Side-chain swaps in a minibinder against an Enterobacteriaceae virulence factor

The target is a virulence factor from Enterobacteriaceae.

Target sequence: MIDTEAKQFITPFLTQRDSLLKEITSVSKKREALVSSLKVRNRQEELLTKQKSLTDNIETLIEKLNDLRVNAPSIDGILSSLGDDLMIFLTGVKIKNRTGISISKKHFSPIVRDRDYFNITSGGLRTIISIGYMSSILKSSIDSDINHPRFLMLDTIGKYLGKNLKTKYASDTNIIDDIDEGISDPEKYENIYNALIEITNYAQKKSSPCQIIVVDNDVPDKLSDRLKAITVAHYSANKENGLPVGLIDDVIYKH

Starting minibinder sequence: GIDEILDEIIELAREGDESNYDEIIDLVYELIRLVRNSGGTERSRVAQVLIDVAMYVMFNSDGDENREAEKFPFRLLFMAFFML

Predicted starting complex, target first:
Amino acid sequence: MIDTEAKQFITPFLTQRDSLLKEITSVSKKREALVSSLKVRNRQEELLTKQKSLTDNIETLIEKLNDLRVNAPSIDGILSSLGDDLMIFLTGVKIKNRTGISISKKHFSPIVRDRDYFNITSGGLRTIISIGYMSSILKSSIDSDINHPRFLMLDTIGKYLGKNLKTKYASDTNIIDDIDEGISDPEKYENIYNALIEITNYAQKKSSPCQIIVVDNDVPDKLSDRLKAITVAHYSANKENGLPVGLIDDVIYKH
Amino acid sequence: GIDEILDEIIELAREGDESNYDEIIDLVYELIRLVRNSGGTERSRVAQVLIDVAMYVMFNSDGDENREAEKFPFRLLFMAFFML
């Protein structure tokens, strides 16, 4: 009797307990869903913050890149300027057929008559072109204020322009080509030095002085007054010219 | 360091082997990276060594029918003057 009444009395409480347990389960599942949603949202905020940081870094790098582009000369501009200066040099030397003058974008070598330097057969012409190329670079350094020595030493120019080019010739064709170009012309020899002097005068006018030193074995026994004025030492193979016997050197000084 | 790289460039150039020229160019790119953090005097010193190397190769070629010795000096000069 008592057990049956106790069960009847307890049954309403067990029903309430089951209802409360269901409510606790429902609320617990809602809480778990909210926690999961917060994790996704927090991850999204982290990714957005990282995205903003990366975007800001990209913008900063683009600004730095644009500043570098604006403040640096283009390679095409440099090559065009060198080609123009090479033309000026070759014009002063009075080289025949001064057409198709540029600087190779592929090899950075001089091009004359639309031919790369290494396709030119006249050894004397190649020597004049190489001097012109070196001089054009020196002149570009005066114009662009780039950090380099502003000093050029040219050794044995006469070796490559006159009788001293024997080690450069592989065949009689090279000698014939030099004759056709008029490489042994005394006027061309003096024109080269005059073109170099013009570069040093240009540097002085720009208040960016440079120095060109020329050591030459194959200097004519008689020099023009202009070349004498810039000669530091001149030796003669013949003592009767009143010069020291020994090596014949011609040195160009410009402060 | 810069001096060690310059010494290696000089030694490779003095060997006269055209297969060395690509290695010299790679070393010059390394110099360009190192010198960017250096002062103007150091840049000028490095440029002068590269000019001397280019002049050495240009005027000490023995009429090699391989034209790499004729191309290399111009590339080196351009790098020395315009990329340092």

All structures and binding outcomes here come from computation, not from experiment.

The first variant changes binder Ser61 to Trp and Phe78 to Val, and computed binding goes down sharply. Ser61, in a loop, has no steady target contact, whereas Phe78 on helix 4 rests against the target's hydrophobic Ile75, Ile78, Leu79, Leu82 and Phe108. Valine may be too short for this patch, but the variant cannot be placed reliably, and either swap could be responsible. The starting sequence remains the working design.

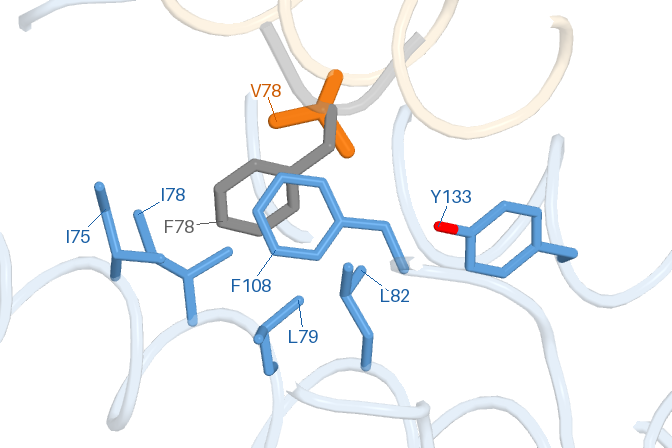
Binder Phe78 to Val near target Ile75, Ile78, Leu79, Leu82 and Phe108, with the old side chain gray, the new one orange and target residues blue. In every panel, a dashed line is a polar contact in that particular model; the text follows the consensus of the predictions, so the two can differ.

Changing binder Lys71 to Glu and Phe82 to Leu gives a poorer predicted binder. Both sit on helix 4, where Lys71 lies against target His107 and Phe118, and Phe82 meets target Ile78, Leu82, Ile137, Ser140 and Ile146. The reversed charge or the smaller hydrophobic surface could be costly, though the new contacts are uncertain. Neither swap is kept.

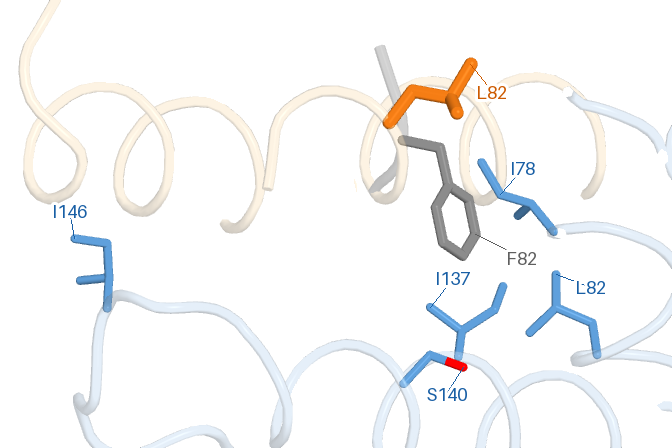
Binder Phe82 to Leu among target Ile78, Leu82, Ile137, Ser140 and Ile146.

With Ala47 to Arg and Phe59 to Ile, both on helix 3, the binder is predicted to bind more weakly. Ala47 has no lasting partner, while Phe59 leans on target Tyr160. Isoleucine may be a poor substitute in that aromatic pairing, but the model offers no dependable arrangement to inspect. The working design stands.

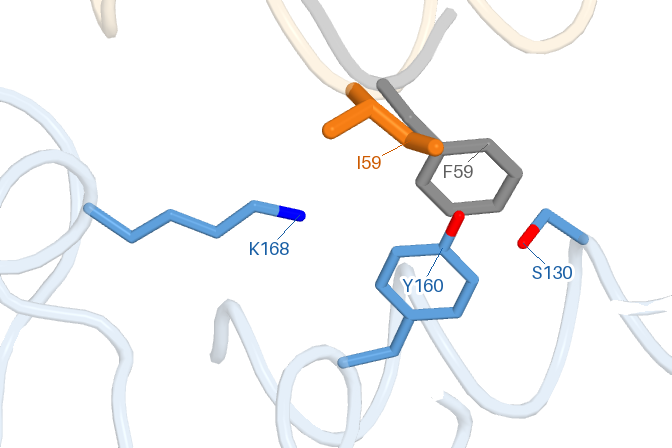
Binder Phe59 to Ile near target Ser130, Tyr160 and Lys168.

Binder Gly40 to Lys and Glu70 to Lys come next, and computed binding goes up. On helix 3, Gly40 only grazes target Asn147, whereas Lys40 forms a salt bridge with target Asp145, despite lying near target Arg150. On helix 4, Glu70 touches target Phe118 and pairs with target Arg126. Lys70 lies along the target's Tyr117, Phe118 and like-charged Arg126, and bridges to its Asp172. The binder shifts, and its Phe82 leaves target Ile137 and Ser140. The new salt bridges may outweigh the repulsions, though neither swap is tested alone. Both enter the working design.

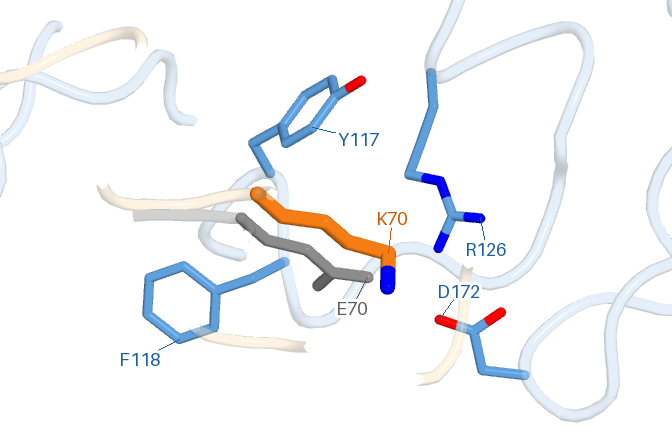
Binder Glu70 to Lys beside target Tyr117, Phe118, Arg126 and Asp172.

A variant with binder Phe59 to Gln and Lys71 to Gln is less likely to bind, by the model. In the working design, Phe59 contacts target Met134, and Lys71 contacts target His107 and Phe118. Glutamine is polar and neutral, so it supplies neither the ring nor the charge. With no trustworthy placement, it is unclear which loss matters. Both swaps are dropped.

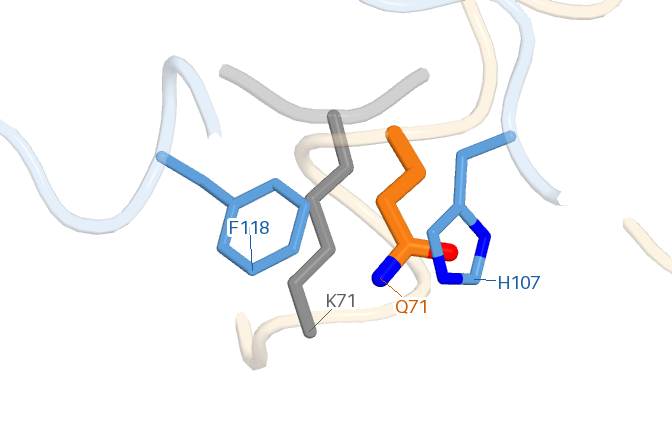
Binder Lys71 to Gln next to target His107 and Phe118.

Binder Arg75 to Glu, alone on helix 4, is computed to be unfavorable. Arginine rests on target Phe108, while glutamate instead touches and hydrogen-bonds to target His107. Binder Lys70 also loses its packing against target Tyr117 and Arg126. A long cationic side chain suits an aromatic neighbor, and the new hydrogen bond apparently does not repay these losses. Arg75 stays.

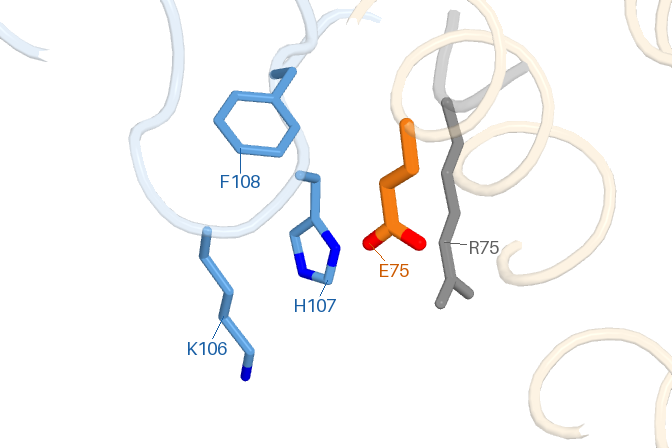
Binder Arg75 to Glu beside target Lys106, His107 and Phe108.

After Glu11 to Arg and Ser44 to Lys, the binder is predicted to bind more tightly. Position 11 on helix 1 has no steady target contact in either form. On helix 3, Ser44 only brushes target Asn147, but the longer lysine hydrogen-bonds to it and forms a salt bridge with target Asp145. As the binder shifts, its Phe74 reaches target Phe118 and its Ala80 backbone bonds to target Asn147, while its Ile51 and Met55 lose packing. Lys44 looks the likelier contributor, but the swaps are not separated, and both are carried forward.

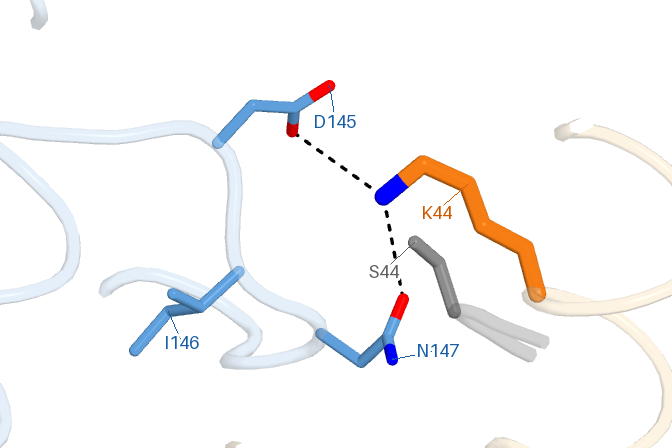
Binder Ser44 to Lys near target Asp145, Ile146 and Asn147.

Binder Arg14 to Glu leaves computed binding about the same. Neither side chain at this helix 1 position holds a target contact, which may explain why reversing the charge is tolerated. The binder moves, and its Arg67 loses a hydrogen bond to target Asn119 at no evident cost. The swap is not adopted.

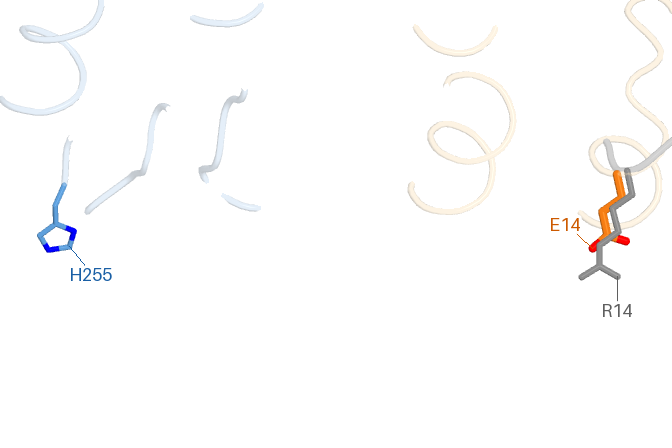
Binder Arg14 to Glu, shown with target His255.

Swapping binder Glu68 to Leu on helix 4 is computed to be roughly neutral. Glutamate just skims target His107, and leucine finds no regular partner, so its hydrophobic surface probably goes unused. The binder shifts, losing hydrogen bonds from its Lys44 to target Asn147 and its Arg67 to target Asn119. The working design keeps Glu68.

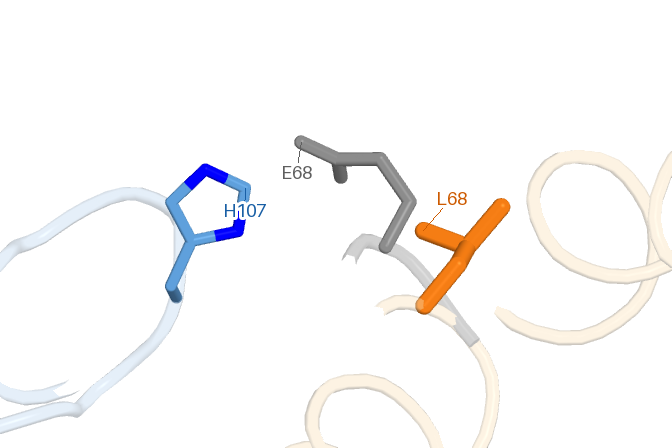
Binder Glu68 to Leu near target His107.

Binder Phe81 to Val, near the end of helix 4, makes a better predicted binder. Phenylalanine contacts target Ile137 and His148, and its backbone hydrogen-bonds to that of target Asn147. Valine keeps all this and adds target Ile146. The binder resettles, bringing its Gln48 and Ile51 onto target Pro149, although its Lys44 gives up the salt bridge and hydrogen bond. A compact, branched side chain seems to fit this target loop better than a ring. Val81 joins the working design.

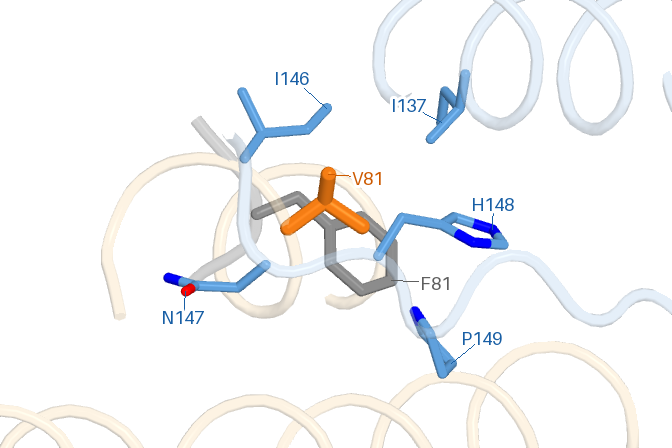
Binder Phe81 to Val among target Ile137, Ile146, Asn147, His148 and Pro149.

Combining binder Phe74 to Asp with Ala80 to Glu sends computed binding far down. Phe74, on helix 4, nestles among target Ser109, Pro110, Tyr117 and Tyr133. Aspartate still touches the target's Ser109 and Tyr133 and hydrogen-bonds to its Tyr117, but loses Pro110. Binder position 80 only grazes target Asn147 either way. Putting a charge in a largely aromatic pocket is the probable cost, though the paired swaps prevent a firm assignment. Both are discarded.

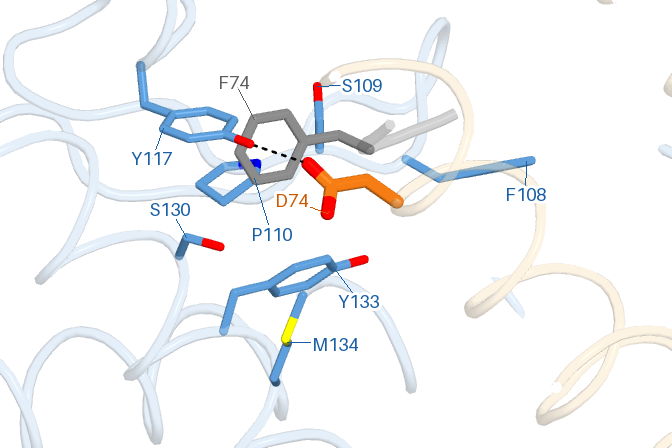
Binder Phe74 to Asp among target Ser109, Pro110, Tyr117 and Tyr133.

The variant with binder Phe59 to His and Glu65 to Lys is predicted to bind more weakly. Phe59 lies against target Met134 and makes a backbone hydrogen bond to target Tyr160, whereas histidine has only a glancing contact with target Ser130. Binder loop position 65 has no steady partner before or after. The more polar ring may be a poor match for methionine. The working design is unchanged.

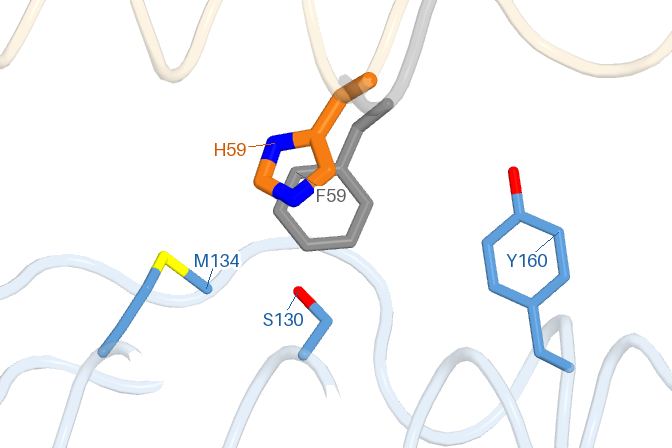
Binder Phe59 to His near target Ser130, Met134 and Tyr160.

Together, binder Lys70 to Gln and Lys71 to Glu are computed to be unfavorable. Lys70 runs along target Tyr117, Phe118 and Arg126, of which glutamine retains only Phe118. Glu71 keeps the contacts with target His107 and Phe118 and adds a hydrogen bond to His107. Lost packing or lost positive charge may outweigh both that bond and the relief of repulsion from target Arg126. Both lysines stay.

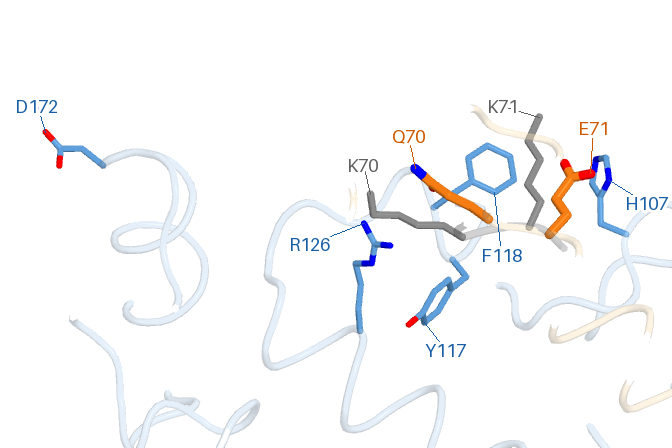
Binder Lys70 to Gln and Lys71 to Glu with target His107, Tyr117, Phe118, Arg126 and Asp172.

With binder Val81 to Ile, computed binding goes up. Isoleucine has the same target partners as valine, Ile137, Ile146 and His148, and the same backbone bond to target Asn147, so local contacts do not explain the gain. The binder shifts, however, and its helix 2 engages: Tyr29 meets target Leu61, Ile32 meets target Lys64, and Arg33 meets target Asp56. Helix 3 gives up some packing on target Asn147 and Pro149. The extra carbon may favor this seating while preserving the branched shape. Ile81 is carried forward.

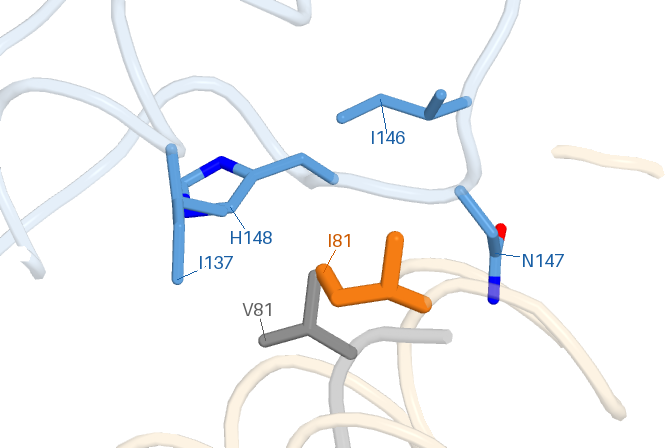
Binder Val81 to Ile among target Ile137, Ile146, Asn147 and His148.

Binder Phe59 to Gln, now on its own, gives a much poorer predicted binder. In the working design, the ring sits against target Thr127, Ser130, Ile131 and Tyr160, with a backbone hydrogen bond to Tyr160. Glutamine holds no steady contact, and the binder sits differently on the target, suggesting that the ring anchors helix 3. Phe59 is retained.

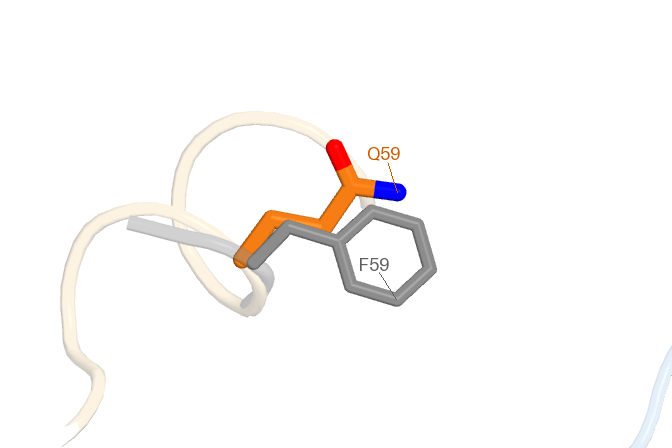
Binder Phe59 to Gln, with the old binder laid onto the new pose and no target residue close enough to draw.

The best design overall carries Glu11 to Arg, Gly40 to Lys, Ser44 to Lys, Glu70 to Lys and Phe81 to Ile, and is a far better predicted binder than the start.

Final sequence: GIDEILDEIIRLAREGDESNYDEIIDLVYELIRLVRNSGKTERKRVAQVLIDVAMYVMFNSDGDENREAKKFPFRLLFMAIFML

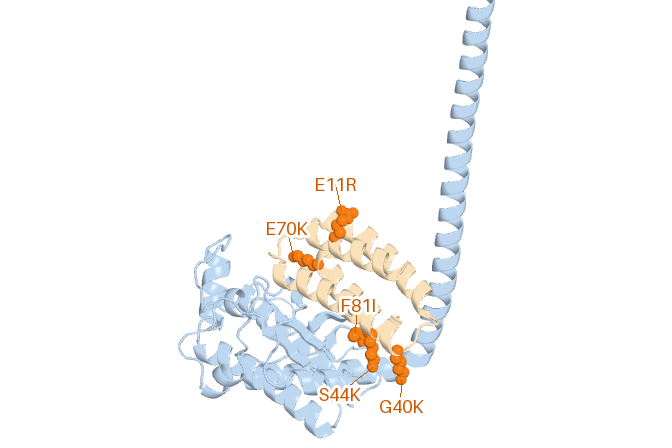
The whole final complex, with the target pale blue, the binder pale orange and side chains that differ from the start as orange spheres.

The predictions favor a largely hydrophobic binder face on helices 3 and 4, supported by helix 2. Single swaps give the clearest lessons: keep phenylalanine at binder position 59, prefer arginine to glutamate at 75, and put a branched aliphatic residue at 81, best of those tried being isoleucine, against target Ile137, Ile146 and His148.

Paired swaps suggest, less firmly, keeping binder Phe74, Phe78 and Phe82 on their hydrophobic patches, lysines at 70 and 71 beside target Phe118, and lysines at 40 and 44 toward the target loop around Asp145, although their salt bridges do not persist in the final complex. The predictions argue against polar or smaller replacements for the binder rings at 59, 74, 78 and 82, and against acidic residues at 71, 74 and 75. The swaps tried at peripheral binder positions 14 and 68 make little computed difference.